The binder covers a patch of the bacterial toxin MqsR, from a type II toxin-antitoxin system, where lysine-rich strands run into a loop bearing prolines and acidic residues. Against it lies a 67-residue minibinder, two helices joined by a loop. All structures and changes in binding here are computed, not measured.

Target: MVSRESILMTDTPYYSLEKIKRLLRNSDTRIITRRDRQEAAALGYADDDEMVDRVSQVTLDEFKKKMPSEDMPGYWQDVYNSIEPDGTKIYIKLQIREESGVIISFKRK

Starting binder: EPQTVDEIEDEMSDWAIENYGAGPMKFKSDAEYQAYMKTYNEFKDKLEKAEEREERERREEEGEENQ

Co-folded model of the target and the binder:
């Protein structure tokens, strides 16, 4: 049975967003896939640093859900929906994997 | 109408939280892990198909706009 405190935690990210941002700022603890780079380029993000700068602007109010990781059975990933300055909606999925911040998805919604 | 990626993700999230809680997933036995993996893989198959369908539909819309 889930306690009252645990119930309140189901509406929050599984991973600390601040820790993810910190890990992504260092290329030694950053994982971004080729697919994510391609999708981000379609949105106008030219390199990893621009993608990381964009993720640094994500807020907890933009969190939508946690879900099972698609790549690591038994682990979680956090889904955020954010909005570009021009109103375009973007979909960002984040994870911490072995002390690295991982961008799982970064694409137009 | 087929389920969207968002709808399948919501179902997968609800399933995992209801059966294993919102914290670290731990399995009491190999049988429990195999049951988890069966449902987990069913969701992954649904997600893959929905993602392909939504990408295809987006490309078709772009093709129509370019004519």
């Amino acid at each position: 049975m889930v306690s009252r405190e645990s119930i309140l935690m189901t509406d929050t990210p599984y991973y600390s967003l601040e820790k993810i941002k910190r890990l992504l700022r260092n290329s030694d603890t950053r994982i971004i896939t080729r697919r994510d780079r391609q999708e981000a380029a379609a949105l106008g993000y030219a390199d990893d640093d621009e993608m990381v700068d964009r993720v640094s602007q994500v807020t907890l109010d933009e969190f939508k859900k946690k879900m099972p990781s698609e790549d690591m059975p038994g682990y979680w990933q956090d889904v955020y929906n954010s909005i570009e300055p021009d109103g375009t909606k973007i979909y960002i999925k984040l994870q911490i994997r072995e002390e690295s911040g991982v961008i799982i998805s970064f694409k137009r919604k | 109408e087929p389920q969207t990626v968002d709808e399948i993700e919501d179902e997968m999230s609800d399933w995992a939280i209801e059966n294993y809680g919102a914290g670290p997933m731990k399995f009491k036995s190999d049988a429990e892990y195999q049951a988890y993996m069966k449902t987990y893989n069913e969701f992954k198959d649904k997600l893959e198909k929905a993602e392909e369908r939504e990408e295809r539909e987006r490309r078709e819309e772009e093709g129509e706009e370019n004519q």

At the outset, the binder's first helix sets acidic side chains against target K65 and K109, and nonpolar ones against target P68 and W76. Its loop also meets W76, and its second helix reaches target P68, S69 and P73. Each variant is made by swapping binder residues in the current lead, initially this starting design.

For I17V/M25I/K44R/L47F, the predicted verdict is strongly detrimental. The variant cannot be placed reliably on the target. Binder I17 and M25 both lay against target W76, so reshaping them may spoil that fit, but the four swaps cannot be separated.

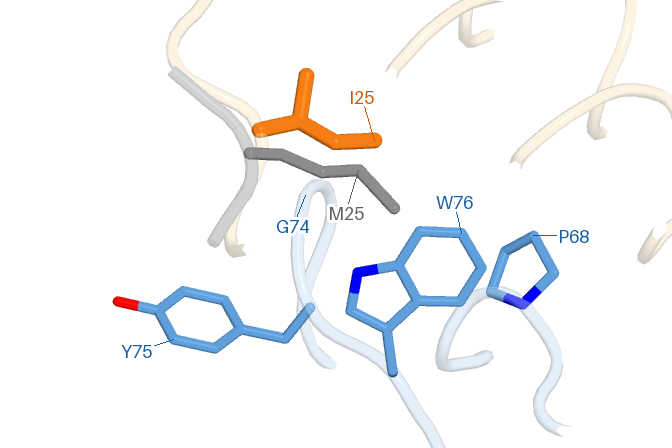
M25I beside target P68, G74, Y75 and W76, with the old side chain gray, the new one orange and target residues blue. These views use one predicted model apiece and draw its polar contacts as dashes; the text follows the consensus of the predictions, so the two can differ.

The predicted affinity of Y36E comes out far behind the current lead. The tyrosine only grazed target P68, P73 and G74. Glutamate makes no lasting contact, and binder E9 loses its hydrogen bond to target Y91. Such light contacts hardly explain the drop; perhaps the ring supports the binder's own fold.

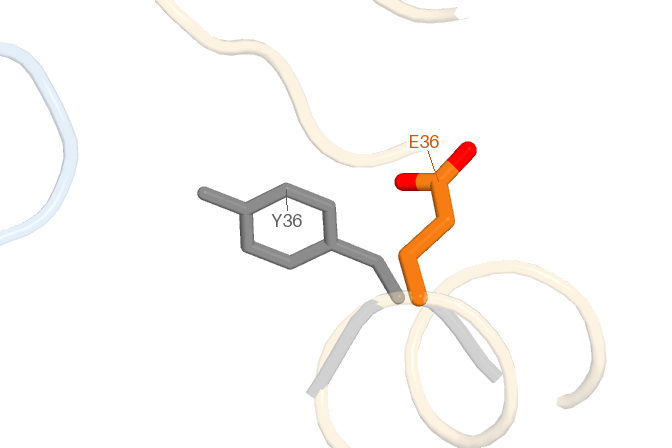
Y36E, with the old binder laid onto the new pose and no target residue near enough to draw.

As far as modelled binding goes, A16G is detrimental. Alanine's methyl group nestled against target P68 and W76, which glycine scarcely reaches. Binder W15 gains contact with P68, apparently without making up for it. Glycine also tends to destabilize helices, which may add to the cost.

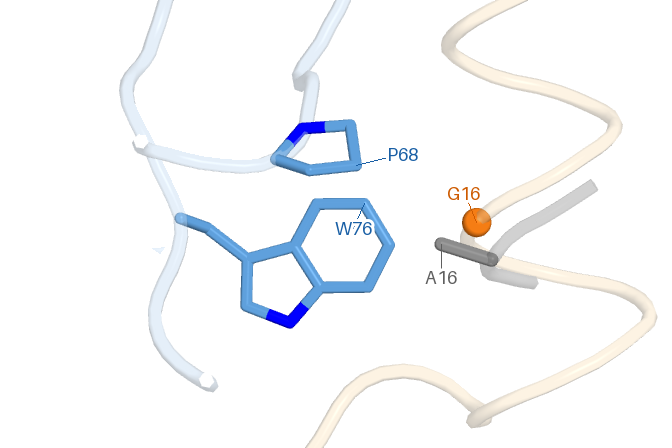
A16G with target P68 and W76.

With E9L/A22P/M25A/L47V, predicted binding deteriorates sharply. No dependable pose emerges. Leucine cannot reproduce binder E9's salt bridge to target K65 or its hydrogen bond to target Y91, and alanine offers target W76 much less surface than methionine did. Either could contribute.

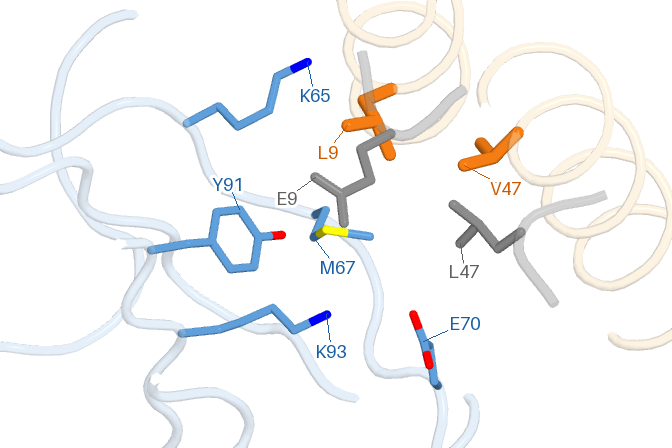
E9L and L47V with target K65, M67, E70, Y91 and K93.

The computed verdict on E9W/S13E/A22T/M25L is heavily unfavorable. Again the binder's position is uncertain. Position 9 trades its charge for a bulky ring, while a longer, charged residue replaces binder S13, which hydrogen-bonded to the backbone of target K66. Crowding along this strand is plausible, though unproven.

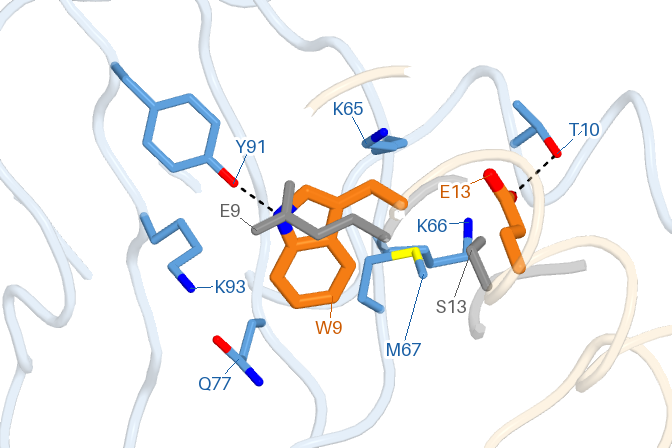
E9W and S13E with target K65, K66, M67, Y91 and K93.

Set against the current lead, S13Y/A16M/I17Q/A22V falls far behind in predicted affinity. The model finds no convincing placement. Binder S13 and A16 were small residues close to target K66, P68 and W76, so enlarging both may hold the helix away from the surface.

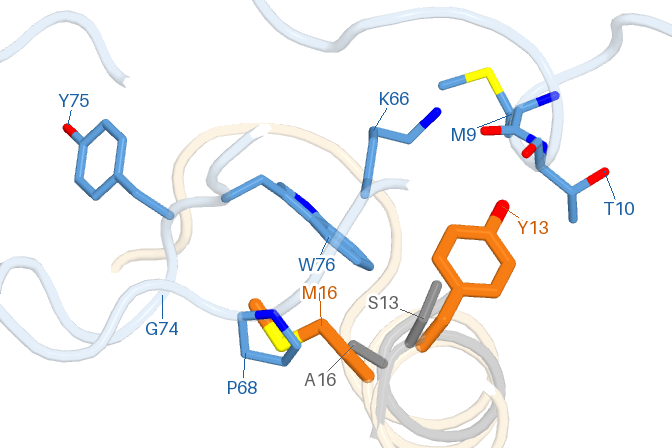
S13Y and A16M with target K66, P68 and W76.

For binding the target, E51K is predicted to be beneficial. The glutamate, on the second helix, had no stable partner, whereas lysine forms a salt bridge with target E70. Turning a like charge into an opposite one is the likely source of the gain. This variant becomes the current lead.

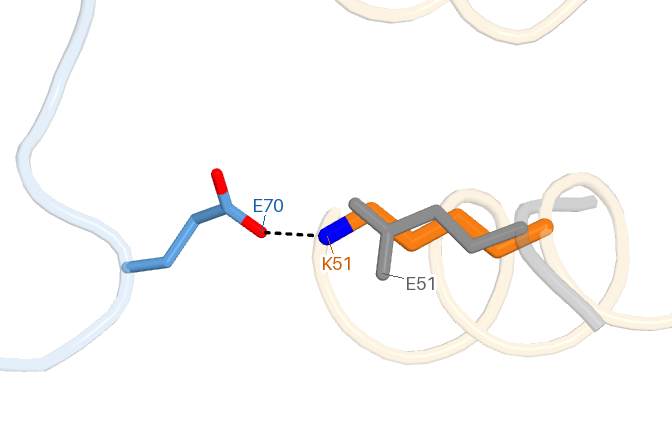
E51K with target E70.

With E18K/A22S/M25L/K46M, modelled binding improves over the current lead. Binder A22 only brushed the target, but S22 hydrogen-bonds through its backbone to target K66. L25 keeps methionine's contacts with target G74 and W76 and exchanges P68 for Y75. Binder I17 gains contact with K66, while binder Y36 loses its hold on G74. Positions 18 and 46 stay off the target, so the loop swaps are the likelier contributors, though neither is isolated. All four carry forward.

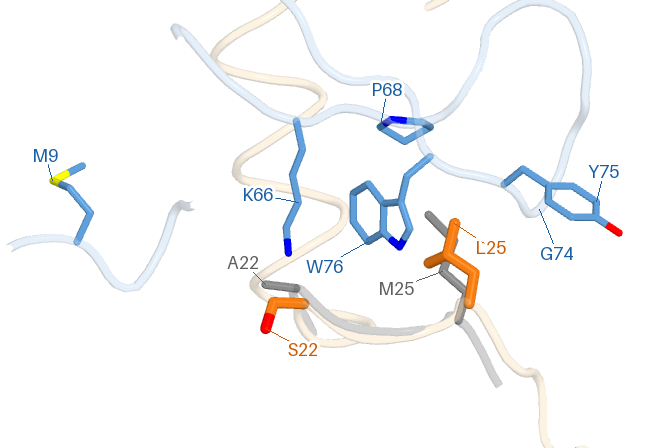
M25L and A22S with target K66, P68, G74, Y75 and W76.

The predicted verdict on K44I is inconsequential. Lysine hydrogen-bonded to the backbone of target E70, and isoleucine rests against that residue instead. One contact seems to offset the other, and the current lead stays.

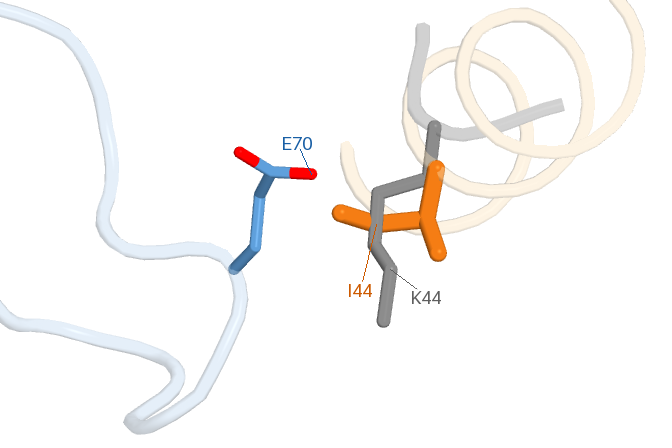
K44I with target E70.

The computed affinity of I17V/S22M/Y33F/E62M trails the current lead by a wide margin. Valine retains target W76 but loses K66. M22 keeps the backbone bond to K66 and adds contact with target M9 and T10. However, F33 gives up a faint touch on target P73, and M62 forfeits a salt bridge to target R108. These losses may outweigh the added surface.

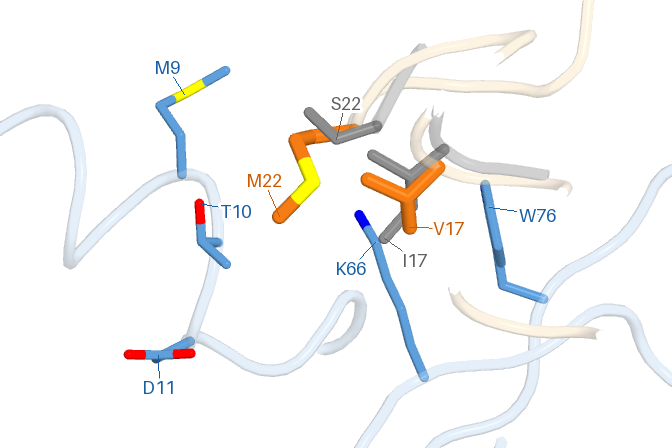
S22M and I17V with target M9, T10, K66 and W76.

Where predicted binding is concerned, E9D/K26I/E32H/K44I is beneficial. The shorter aspartate keeps its contact with target M67 and salt bridge to K93 while releasing K65 and Y91. Binder V5 now meets Y91, and binder E48 pairs with target R35, although binder D6 and Y40 lose some polar contacts. I44 again rests against target E70; positions 26 and 32 have no steady partner. Since K44I alone was neutral, the gain probably involves the other swaps. This variant is the new current lead.

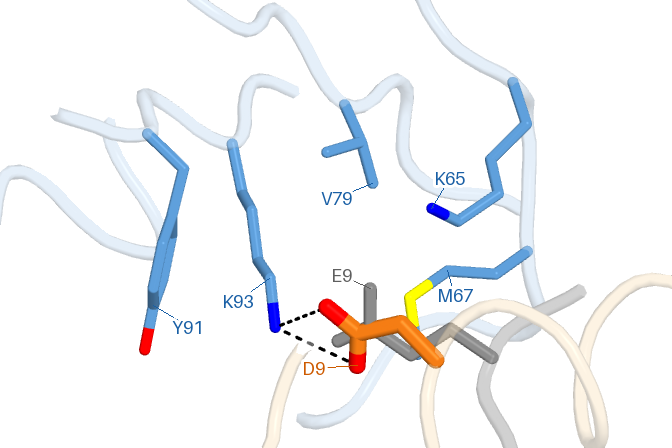
E9D with target K65, M67, Y91 and K93.

With V5I/L25N/L47R/E55D, expected binding falls steeply. No trustworthy pose remains. Asparagine puts a polar amide where binder L25 covered target G74, Y75 and W76, a plausible cost, although the contacts of binder V5 with target Y91 and binder L47 with target E70 are also at stake.

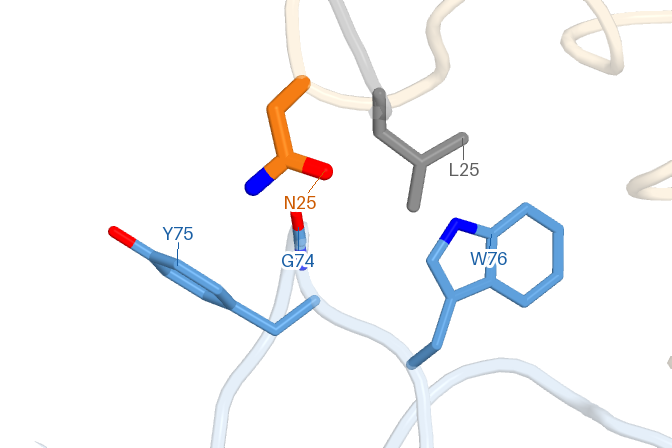
L25N by target G74, Y75 and W76, with the variant laid onto the earlier design's pose.

Y36R draws a strongly detrimental prediction. Arginine loses the tyrosine's light touch on target P68 and G74. Despite some new contacts elsewhere, binder V5, D6 and S22 lose their links to target Y91, K109 and K66. Both charges have now fared badly here, suggesting that the ring helps hold the binding surface in shape.

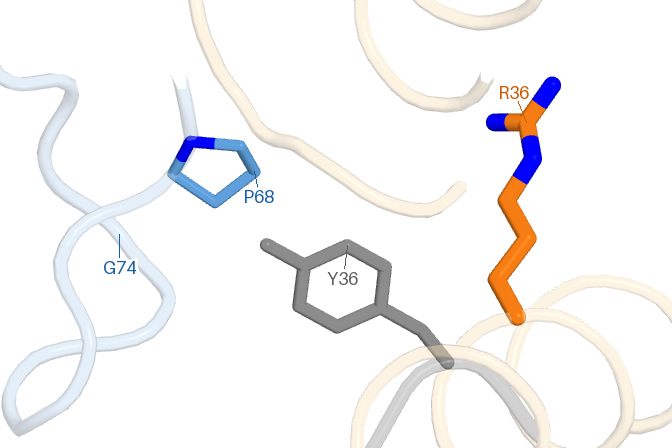
Y36R with target P68 and G74.

In predicted affinity, L47Y comes out far behind the current lead. Tyrosine keeps leucine's contact with target E70 and adds a hydrogen bond to target K93, but salt bridges from binder D10 to target K65 and binder E48 to target R35 disappear. The larger ring may shift the binder, so an extra bond need not mean a better interface.

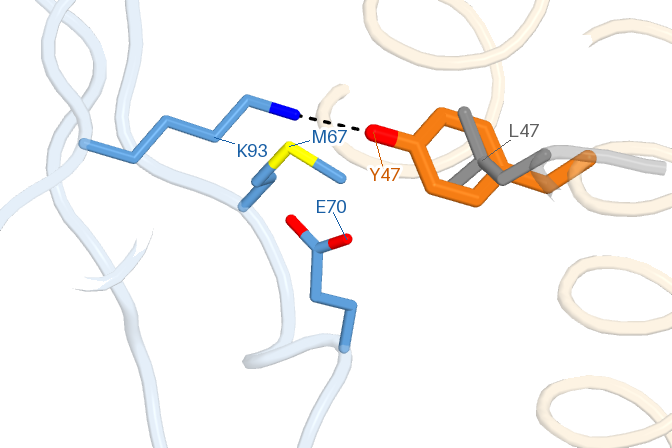
L47Y with target M67, E70 and K93.

As modelled binding goes, V5Q/S13G/A16L/E55M is very detrimental. Its placement is unresolved. Glycine removes the serine side chain that met target K65 and M67 and bonded to the K66 backbone, while leucine may overfill alanine's space by target P68 and W76. Neither effect is tested alone.

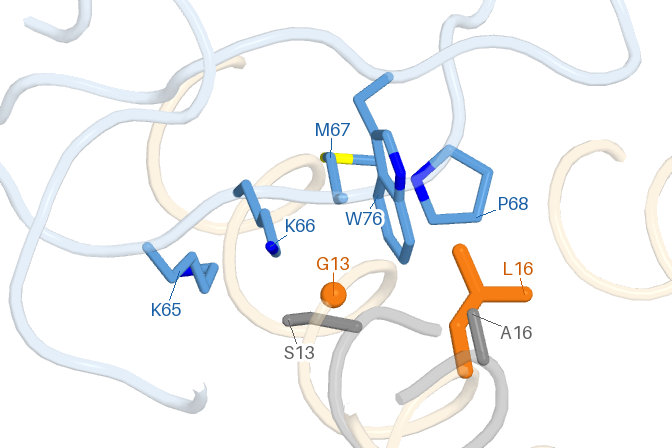
S13G and A16L by target K65, K66, M67, P68 and W76, with the variant laid onto the earlier design's pose.

With I17M/S22R/Y36A/E48V, predicted binding deteriorates greatly. No credible complex is found. The swaps alter binder I17 against target W76, replace binder S22 where it bonded to target L8 and K66, remove the Y36 ring and rule out the salt bridge to target R35. Any of these could matter.

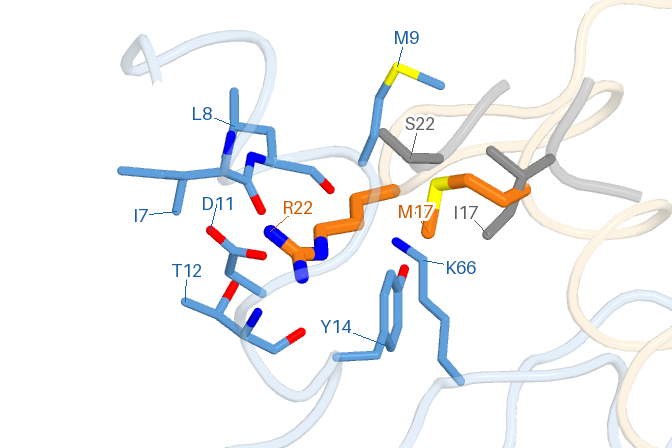
S22R and I17M by target L8, M9, Y14 and K66, with the variant laid onto the earlier design's pose.

For D6N/M12Q/Y36N/M37G, the computed verdict is severely detrimental. The model cannot settle on a pose. Binder D6 loses the charge that paired with target K109, and the methionines covering target P68 and P73 give way to glutamine and glycine. With Y36 also replaced, the cause is unclear.

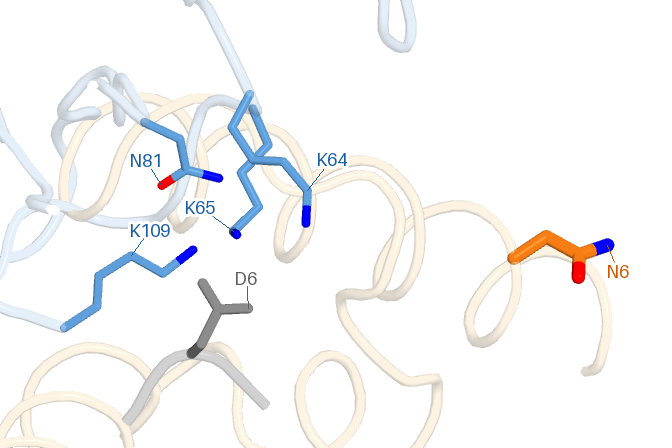
D6N by target K64, K65, N81 and K109, with the variant laid onto the earlier design's pose.

The predicted affinity of V5W lands far behind the current lead. Tryptophan touches target Y91 as valine did, and binder D9 gains a salt bridge to target K65. On the second helix, though, binder L47 leaves target E70 and binder E48 parts from target R35. The added bulk may tilt the whole binder.

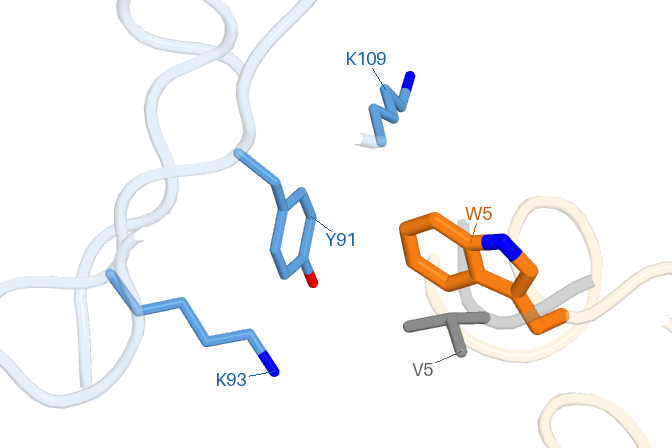
V5W with target Y91, K93 and K109.

The best design overall carries E9D/E18K/A22S/M25L/K26I/E32H/K44I/K46M/E51K. It is predicted to bind far better than the start, with a confidently modelled interface.

Final binder: EPQTVDEIDDEMSDWAIKNYGSGPLIFKSDAHYQAYMKTYNEFIDMLEKAKEREERERREEEGEENQ

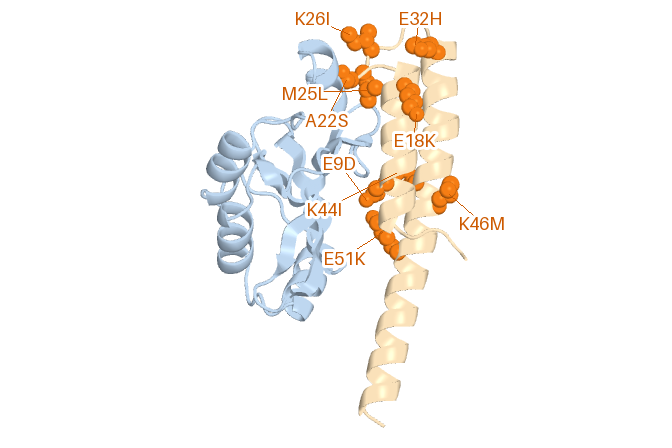
The final complex, with the target pale blue, the binder pale orange and side chains that differ from the start as orange spheres.

The predictions favor a close nonpolar fit over target P68, P73 and W76, flanked by complementary charges. On the binder, that means alanine at 16, isoleucine at 17, leucine at 25, and M12, M37 and Y40 covering the prolines. Serines at 13 and 22 hydrogen-bond to target K66. Acidic binder residues at 6, 9 and 10 meet target K109, K93 and K64/K65, binder E48 meets target R35, and lysine at 51 pairs with target E70. Of these choices, only A16 and K51 are supported by single swaps.

The predictions also favor keeping Y36, despite its scant contact, and modest nonpolar side chains at 5 and 47. They argue against a charge at 36, glycine at 16, and large aromatic rings at 5 or 47, where the added bulk comes with lost contacts elsewhere.